Side-chain substitutions in a minibinder against a clostridial YopX domain protein

The starting design is a 63-residue minibinder whose two helices, joined by a long loop, lie against the strands and adjoining loops of a YopX protein domain-containing protein from Clostridium. Nothing here has been tested at the bench: the structures and all changes in binding are computational predictions.

Target sequence: MNYKYVSESTFDNVGLHDCQIIGIHMDDKFLNLEFDHIDILKNHPLNEFGCSKATGKAKIIFEDFNILNSFVYDKSKIIKGGSPISIIRPIVFNKEMEGMDVIVVETEKNYENHVFCKILCDKNGLYEFWFAFKKVTICWNEFEGDAWFAHWNQEV

Starting binder sequence: RRERRRRRYRRIFAILLALLDNADELPPADPDDPDTPFPRMAFTREGIRRDLAIVRRRLRRYD

Predicted starting complex, target first:
Amino acid sequence: MNYKYVSESTFDNVGLHDCQIIGIHMDDKFLNLEFDHIDILKNHPLNEFGCSKATGKAKIIFEDFNILNSFVYDKSKIIKGGSPISIIRPIVFNKEMEGMDVIVVETEKNYENHVFCKILCDKNGLYEFWFAFKKVTICWNEFEGDAWFAHWNQEV
Amino acid sequence: RRERRRRRYRRIFAILLALLDNADELPPADPDDPDTPFPRMAFTREGIRRDLAIVRRRLRRYD
Repeated sequence: MNYKYVSESTFDNVGLHDCQIIGIHMDDKFLNLEFDHIDILKNHPLNEFGCSKATGKAKIIFEDFNILNSFVYDKSKIIKGGSPISIIRPIVFNKEMEGMDVIVVETEKNYENHVFCKILCDKNGLYEFWFAFKKVTICWNEFEGDAWFAHWNQEV
Repeated sequence: RRERRRRRYRRIFAILLALLDNADELPPADPDDPDTPFPRMAFTREGIRRDLAIVRRRLRRYD
């Protein structure tokens, strides 16, 4: 319940690829995603370590959200000359996210107030989740070590 | 661990390549379609190419 680190509006300052979604909770106004860890990038305002740092379990809270789309790619139906409509299957933006590893996160802001977000995920299959939100809060307790990519261009 | 991540990205890369080969049959993005909030990015040939480029870059790190 209590988090040592709470950061608002810093979604672009964390890395989610290769992090696993371990929980999803949703009501009328909040979408909560829980992760086994996230990576706090070196440009994050609360990162004073000089490199990107992995956390322990973390929670990301999206406020004023709207679910836009969610689907899975059916690999068995990707055939030459096949119908495009058979490649995807709609899914519920809910419990199916648990256990998925995040692969790609992309955001796009409209001019006004919303961030549109696409998350490509893997769980023995390729999944896409699209949603929008107005506010995001990122919560964690521990820095547990350097992010796995932290030193790629750190030295000459 | 790293071997598991490498196998995952190889599998994803293969799927994205296969999707790209079928992308001409995907409906074009229509910015006026209310069901397509990210028309140039999410379910188009360009979106698949962008995802493929990201995955290819990560695969180079695991090779």

On the first helix, Arg8 and Arg11 form salt bridges to a target patch comprising Asp18, Asp101 and Asp122, while Ile12, Ile15 and Leu16 gather around target Leu126. The loop sets Phe43 against target Phe71, Tyr73, Ile88 and Trp130. The second helix places Asp51 near target Lys118, Glu106 and Glu128, and ends beside target Trp148 and Trp152. Each round modifies the parent, meaning the best design so far.

Round 1 changes tyrosine 9 to phenylalanine and phenylalanine 38 to asparagine, yielding a binder predicted to grip the target far less firmly than the parent. In the parent, Tyr9 on the first helix hydrogen-bonds to target Asp18, and Phe38 in the loop rests against target Glu108 and Phe116. The variant cannot be placed reliably, so its contacts are unknown and neither substitution can be singled out.

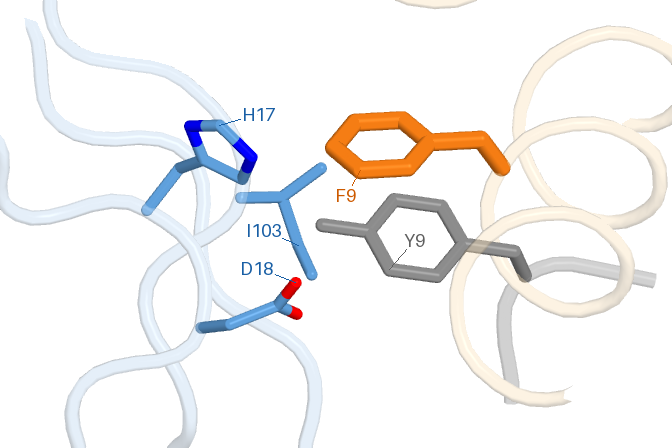
Tyrosine 9 to phenylalanine near target His17, Asp18 and Ile103, with the old side chain gray, the new one orange and target residues blue. Dashes in these pictures mark polar contacts in a single prediction; the text goes by what most predictions agree on, which may be fewer bonds.

In round 2, proline 27 to isoleucine with arginine 58 to methionine likely loses to the parent on binding. Loop position 27 goes from no stable contact to grazing target Ile85. On the second helix, Met58 stays against target His17 and reaches Trp148 and Val156, but lacks the arginine's hydrogen bond to the Ile103 backbone. The two effects cannot be separated.

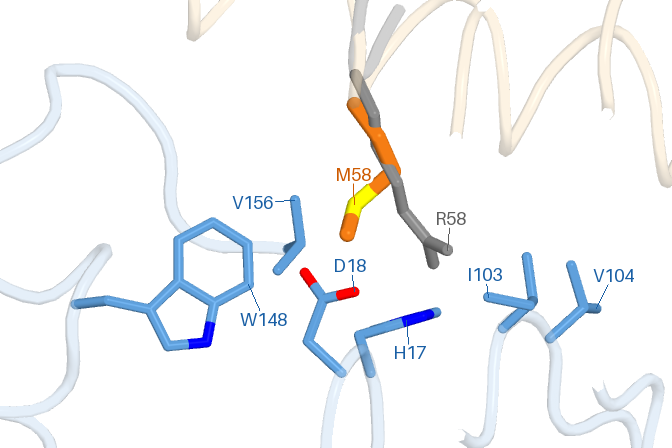
Arginine 58 to methionine among target His17, Ile103, Trp148 and Val156.

With leucine 19 to tryptophan and arginine 58 to tyrosine in round 3, the modelled interaction loses strength against the parent. On the first helix, Trp19 retains target Tyr73 and Ile87 and exchanges Ile78 for Ile88. Tyr58 keeps only target His17. Either bulky ring may fit poorly, although the contacts do not establish this.

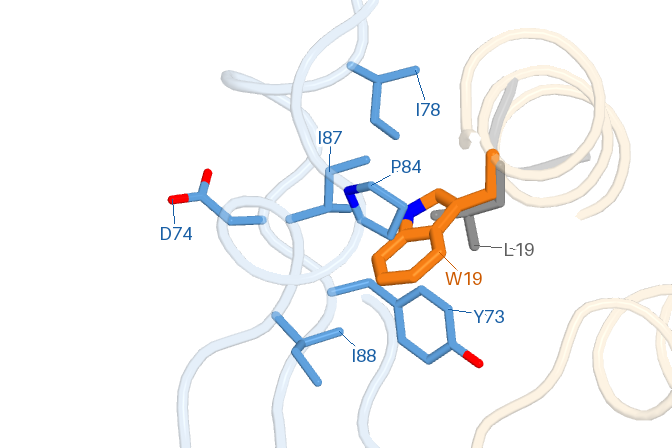
Leucine 19 to tryptophan beside target Tyr73, Ile78, Ile87 and Ile88.

Round 4, glutamate 25 to alanine, yields a binder expected to grip about as firmly as the parent. The loop glutamate leans on target Pro84, whereas the alanine makes no lasting contact, suggesting that this peripheral touch contributes little.

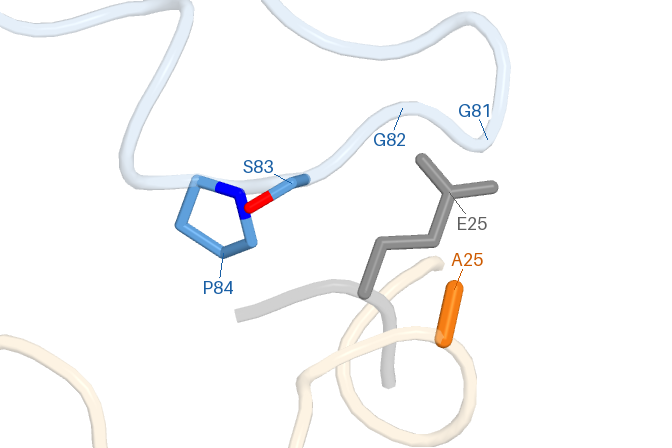
Glutamate 25 to alanine near target Ser83 and Pro84.

In round 5, phenylalanine 43 to tyrosine likely wins on binding, and the variant becomes the parent. Both rings sit against target Phe71, Tyr73, Ile88 and Trp130, a surface well suited to an aromatic side chain. Elsewhere, binder Met41 gains contact with target Lys118 and binder Leu26 leaves Pro84. No hydrogen bond appears for the added hydroxyl, so the contacts leave the gain unexplained.

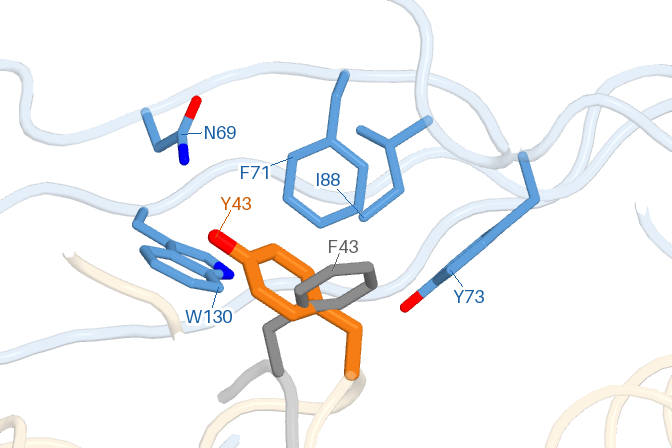
Phenylalanine 43 to tyrosine against target Phe71, Tyr73, Ile88 and Trp130.

Round 6 combines arginine 8 to lysine, threonine 44 to leucine, aspartate 51 to histidine and arginine 61 to glycine. The predicted interaction gains strength over the parent, and all four are carried forward. The binder shifts on the target, and Leu44 on the second helix, where threonine had no steady partner, now meets target Phe71, Tyr73, Ile87 and Ile88. Asp51 had paired with target Lys118 at the price of lying near the like-charged Glu128; His51 hydrogen-bonds to that glutamate and lies against Val104, Lys118 and Leu120.

In the same variant, Lys8 keeps the salt bridge to target Asp101 and adds Asp18, while Gly61 gives up a hydrogen bond to target Gln154 and only brushes Trp152. Better hydrophobic burial and relief of charge repulsion are plausible causes of the gain, but no substitution is isolated.

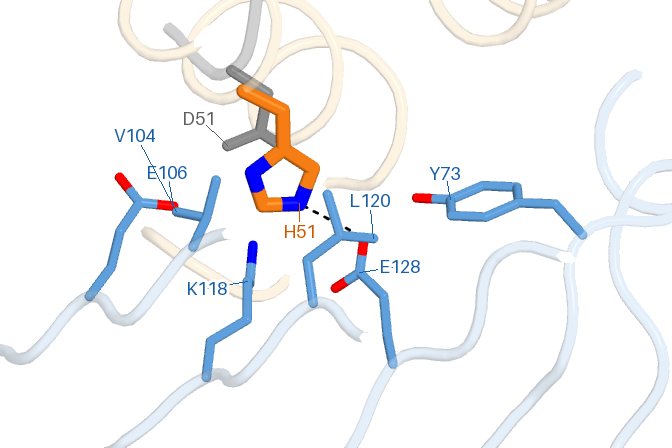
Aspartate 51 to histidine among target Val104, Lys118, Leu120 and Glu128.

Round 7, alanine 23 to tryptophan with arginine 58 to glycine, yields a binder predicted to grip far less firmly than the parent. In the loop, Trp23 makes fuller contact with target Ile87 than alanine did. Gly58 abandons target His17, Val156 and the Ile103 backbone, merely skimming Trp152, and the binder shifts. Glycine may leave a gap and destabilize the helix, though the tryptophan could also be responsible.

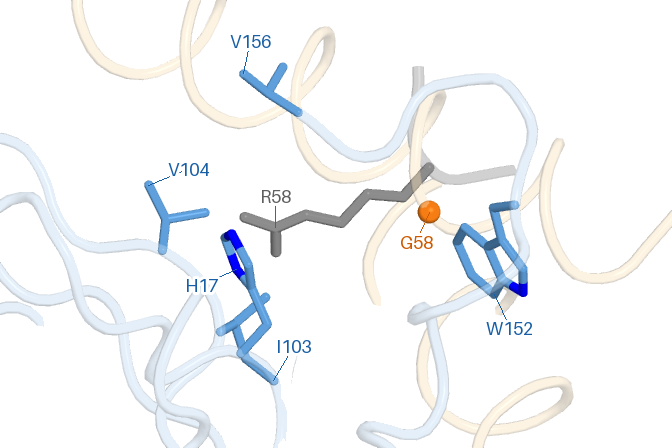
Arginine 58 to glycine near target His17, Ile103, Trp152 and Val156.

In round 8, glycine 47 to asparagine with tyrosine 62 to leucine likely wins on binding, and this variant becomes the parent. Both lie on the second helix. Where glycine hardly reached target Lys118, Asn47 hydrogen-bonds to Tyr73, Lys118 and Glu128; an amide both donates and accepts, which suits such mixed surroundings. Leu62 preserves the tyrosine's contacts with target Trp148 and Trp152. Filling the space at position 47 is an attractive explanation, but the pair shares the credit.

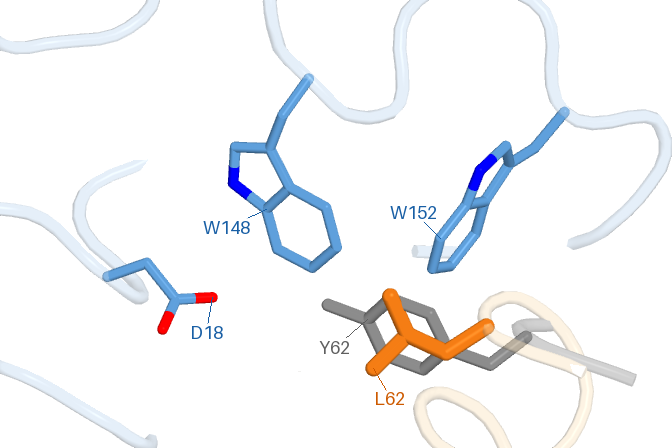
Tyrosine 62 to leucine beside target Trp148 and Trp152.

With arginine 10 to glutamine in round 9, the computed interaction roughly keeps the strength of the parent. Neither side chain engages the target from this first-helix position, which probably explains why the charge is dispensable.

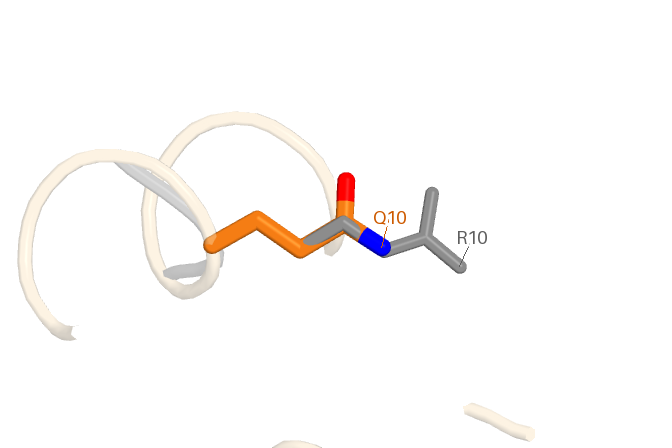
Arginine 10 to glutamine, with no target residue near enough to draw.

Round 10, methionine 41 to tyrosine with isoleucine 54 to threonine, yields a binder expected to grip about as firmly as the parent. Loop position 41 trades a glancing touch on target Ile88 for contact with Pro84 and Ile85. On the second helix, Thr54 meets target Val104 as isoleucine did. The added loop contact brings no evident net benefit.

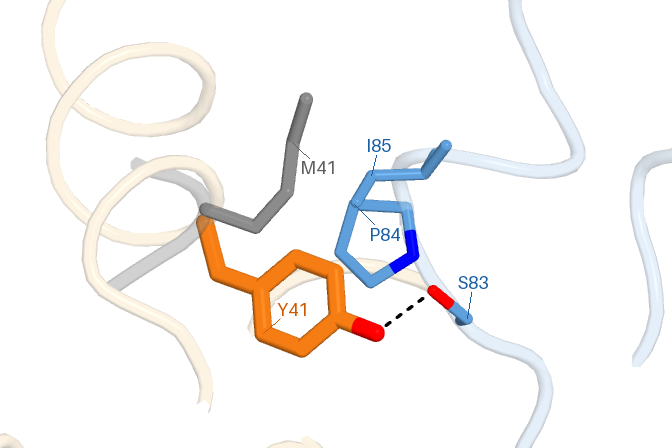
Methionine 41 to tyrosine near target Pro84 and Ile85, with the old binder overlaid on the new pose.

In round 11, tyrosine 9 to phenylalanine with isoleucine 48 to leucine likely ties with the parent on binding. Phe9 cannot hydrogen-bond to target Asp18, but remains against it and adds Ile103 and Trp148. On the second helix, Leu48 preserves contact with target Tyr73. The hydroxyl thus seems dispensable here, which casts suspicion on asparagine 38 in round 1, although the parent and accompanying substitution differ.

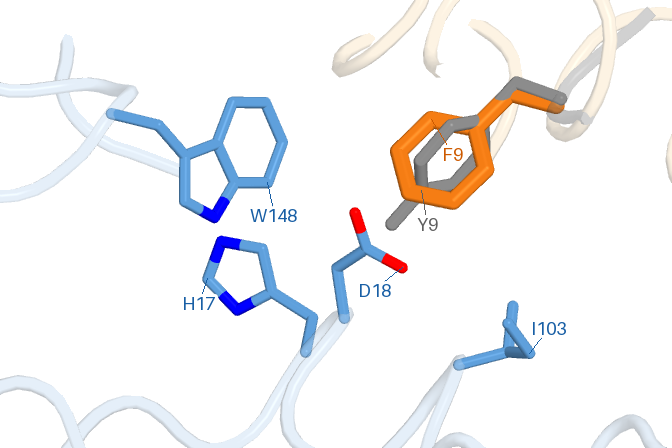
Tyrosine 9 to phenylalanine among target Asp18, Ile103 and Trp148.

With asparagine 47 to aspartate and arginine 57 to methionine in round 12, the predicted interaction stays near the parent's strength. Asp47 replaces the amide's hydrogen bonds with a salt bridge to target Lys118. On the second helix, Met57 lies against target Gln154 and Val156, in place of a backbone hydrogen bond to Gln154. The new contacts may compensate for the old.

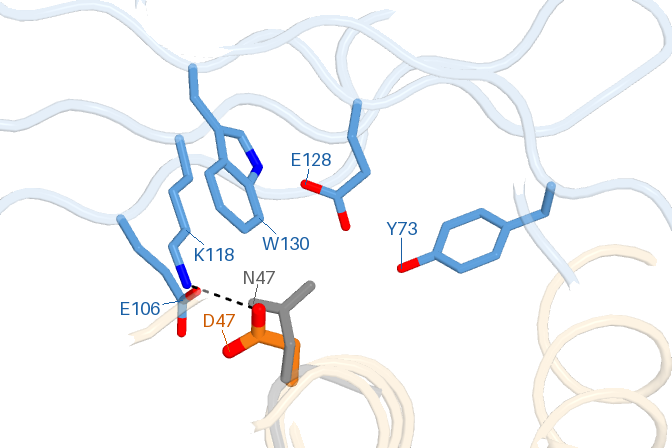
Asparagine 47 to aspartate near target Tyr73, Lys118 and Glu128.

Round 13, arginine 58 to leucine, yields a binder predicted to grip about as firmly as the parent. Leu58 keeps target His17 and adds Trp152, while losing the hydrogen bond to the Ile103 backbone. That bond is apparently replaceable, so its absence alone is a poor explanation for rounds 2, 3 and 7, each of which carried another substitution.

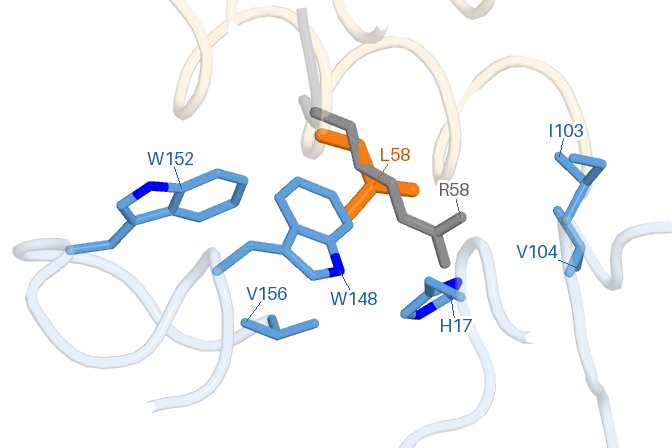
Arginine 58 to leucine beside target His17, Ile103 and Trp152.

In round 14, isoleucine 12 to valine likely ties with the parent on binding. The shorter side chain retains target Leu126 but withdraws from Ile103 and Asp122, and binder Tyr9 moves from target Asp18 to Trp148. A smaller hydrophobic residue appears sufficient at this first-helix position.

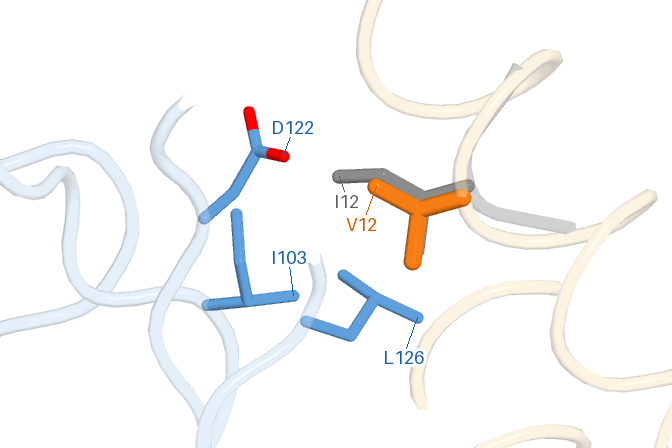
Isoleucine 12 to valine near target Ile103, Asp122 and Leu126.

With proline 37 to alanine in round 15, the modelled interaction holds at about the parent's strength. Neither residue has a persistent target contact in this pose, and the loop seems not to need the proline's rigidity.

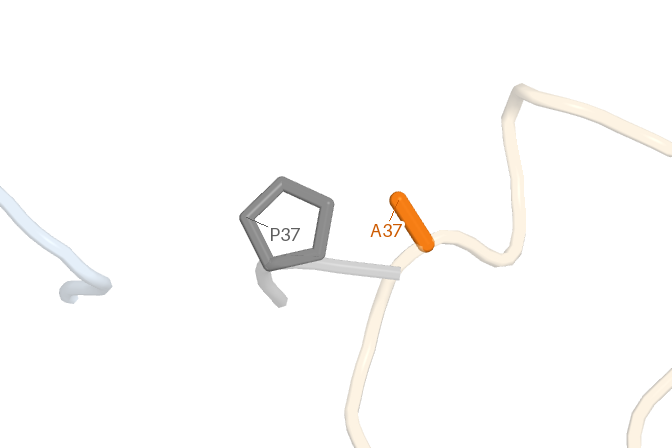
Proline 37 to alanine, with the old binder overlaid on the new pose and no target residue close enough to draw.

Round 16, asparagine 47 to arginine with histidine 51 to leucine, yields a binder expected to grip about as firmly as the parent. Arg47 exchanges the amide's hydrogen bonds for salt bridges to target Glu106 and Glu128. Leu51 loses the hydrogen bond to Glu128 but still covers target Val104 and Leu120. Position 47 seems to accept either charge, probably because the target offers both nearby.

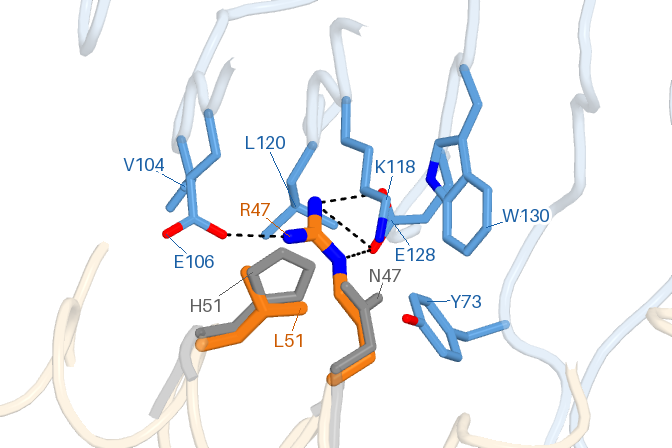
Asparagine 47 to arginine and histidine 51 to leucine among target Val104, Glu106, Leu120 and Glu128.

In round 17, isoleucine 54 to leucine likely ties with the parent on binding. Leu54 keeps target Val104 and also reaches Val156. Considered with the threonine of round 10, this suggests that the position requires only modest coverage of Val104.

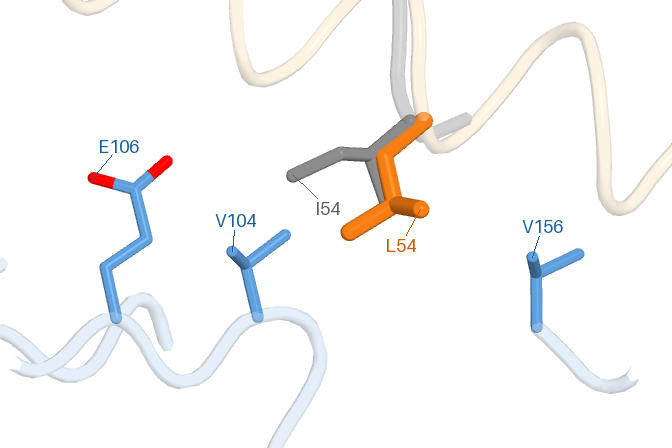
Isoleucine 54 to leucine beside target Val104 and Val156.

The best design overall is that of round 8, whose interface is confidently modelled and whose predicted binding far exceeds that of the starting design. It carries Lys8, Tyr43, Leu44, Asn47, His51, Gly61 and Leu62.

Final binder sequence: RRERRRRKYRRIFAILLALLDNADELPPADPDDPDTPFPRMAYLRENIRRHLAIVRRRLRGLD

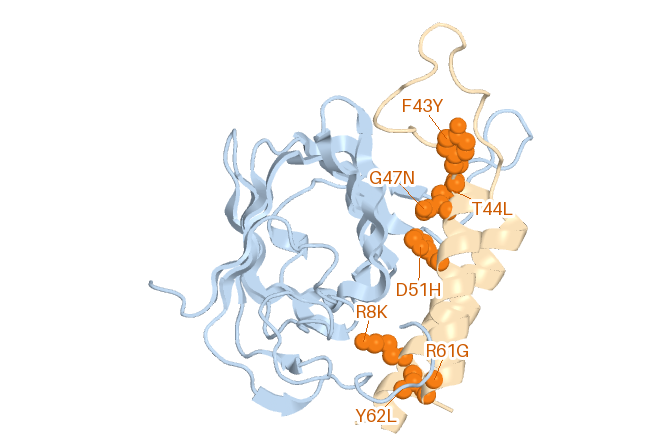
The final complex, with the target pale blue, the binder pale orange and side chains that differ from the start as orange spheres.

The predictions favor a binder that engages this target mainly through its helices. On the first, basic side chains at positions 5, 8 and 11 complement target Asp18, Asp101 and Asp122, an aromatic ring at 9 lies by Asp18, and aliphatic residues at 12, 15 and 16 cover Leu126. Leucines at 19 and 44 meet the hydrophobic surface around target Tyr73 and Ile87, with Leu44 extending to Phe71 and Ile88. Tyrosine at 43 was favored when introduced, although it is not among the final contacts.

On the second helix, the predictions favor a polar or charged side chain at 47 facing target Lys118 and Glu128, histidine or leucine at 51 over Val104 and Leu120, a medium-sized residue at 54, arginine or leucine at 58 against His17, and a hydrophobic residue at 62 beside Trp148 and Trp152. They caution against an acid at 51, asparagine at 38, tryptophan at 19 or 23, isoleucine at 27, and glycine, methionine or tyrosine at 58, although each warning rests on substitutions made in combination.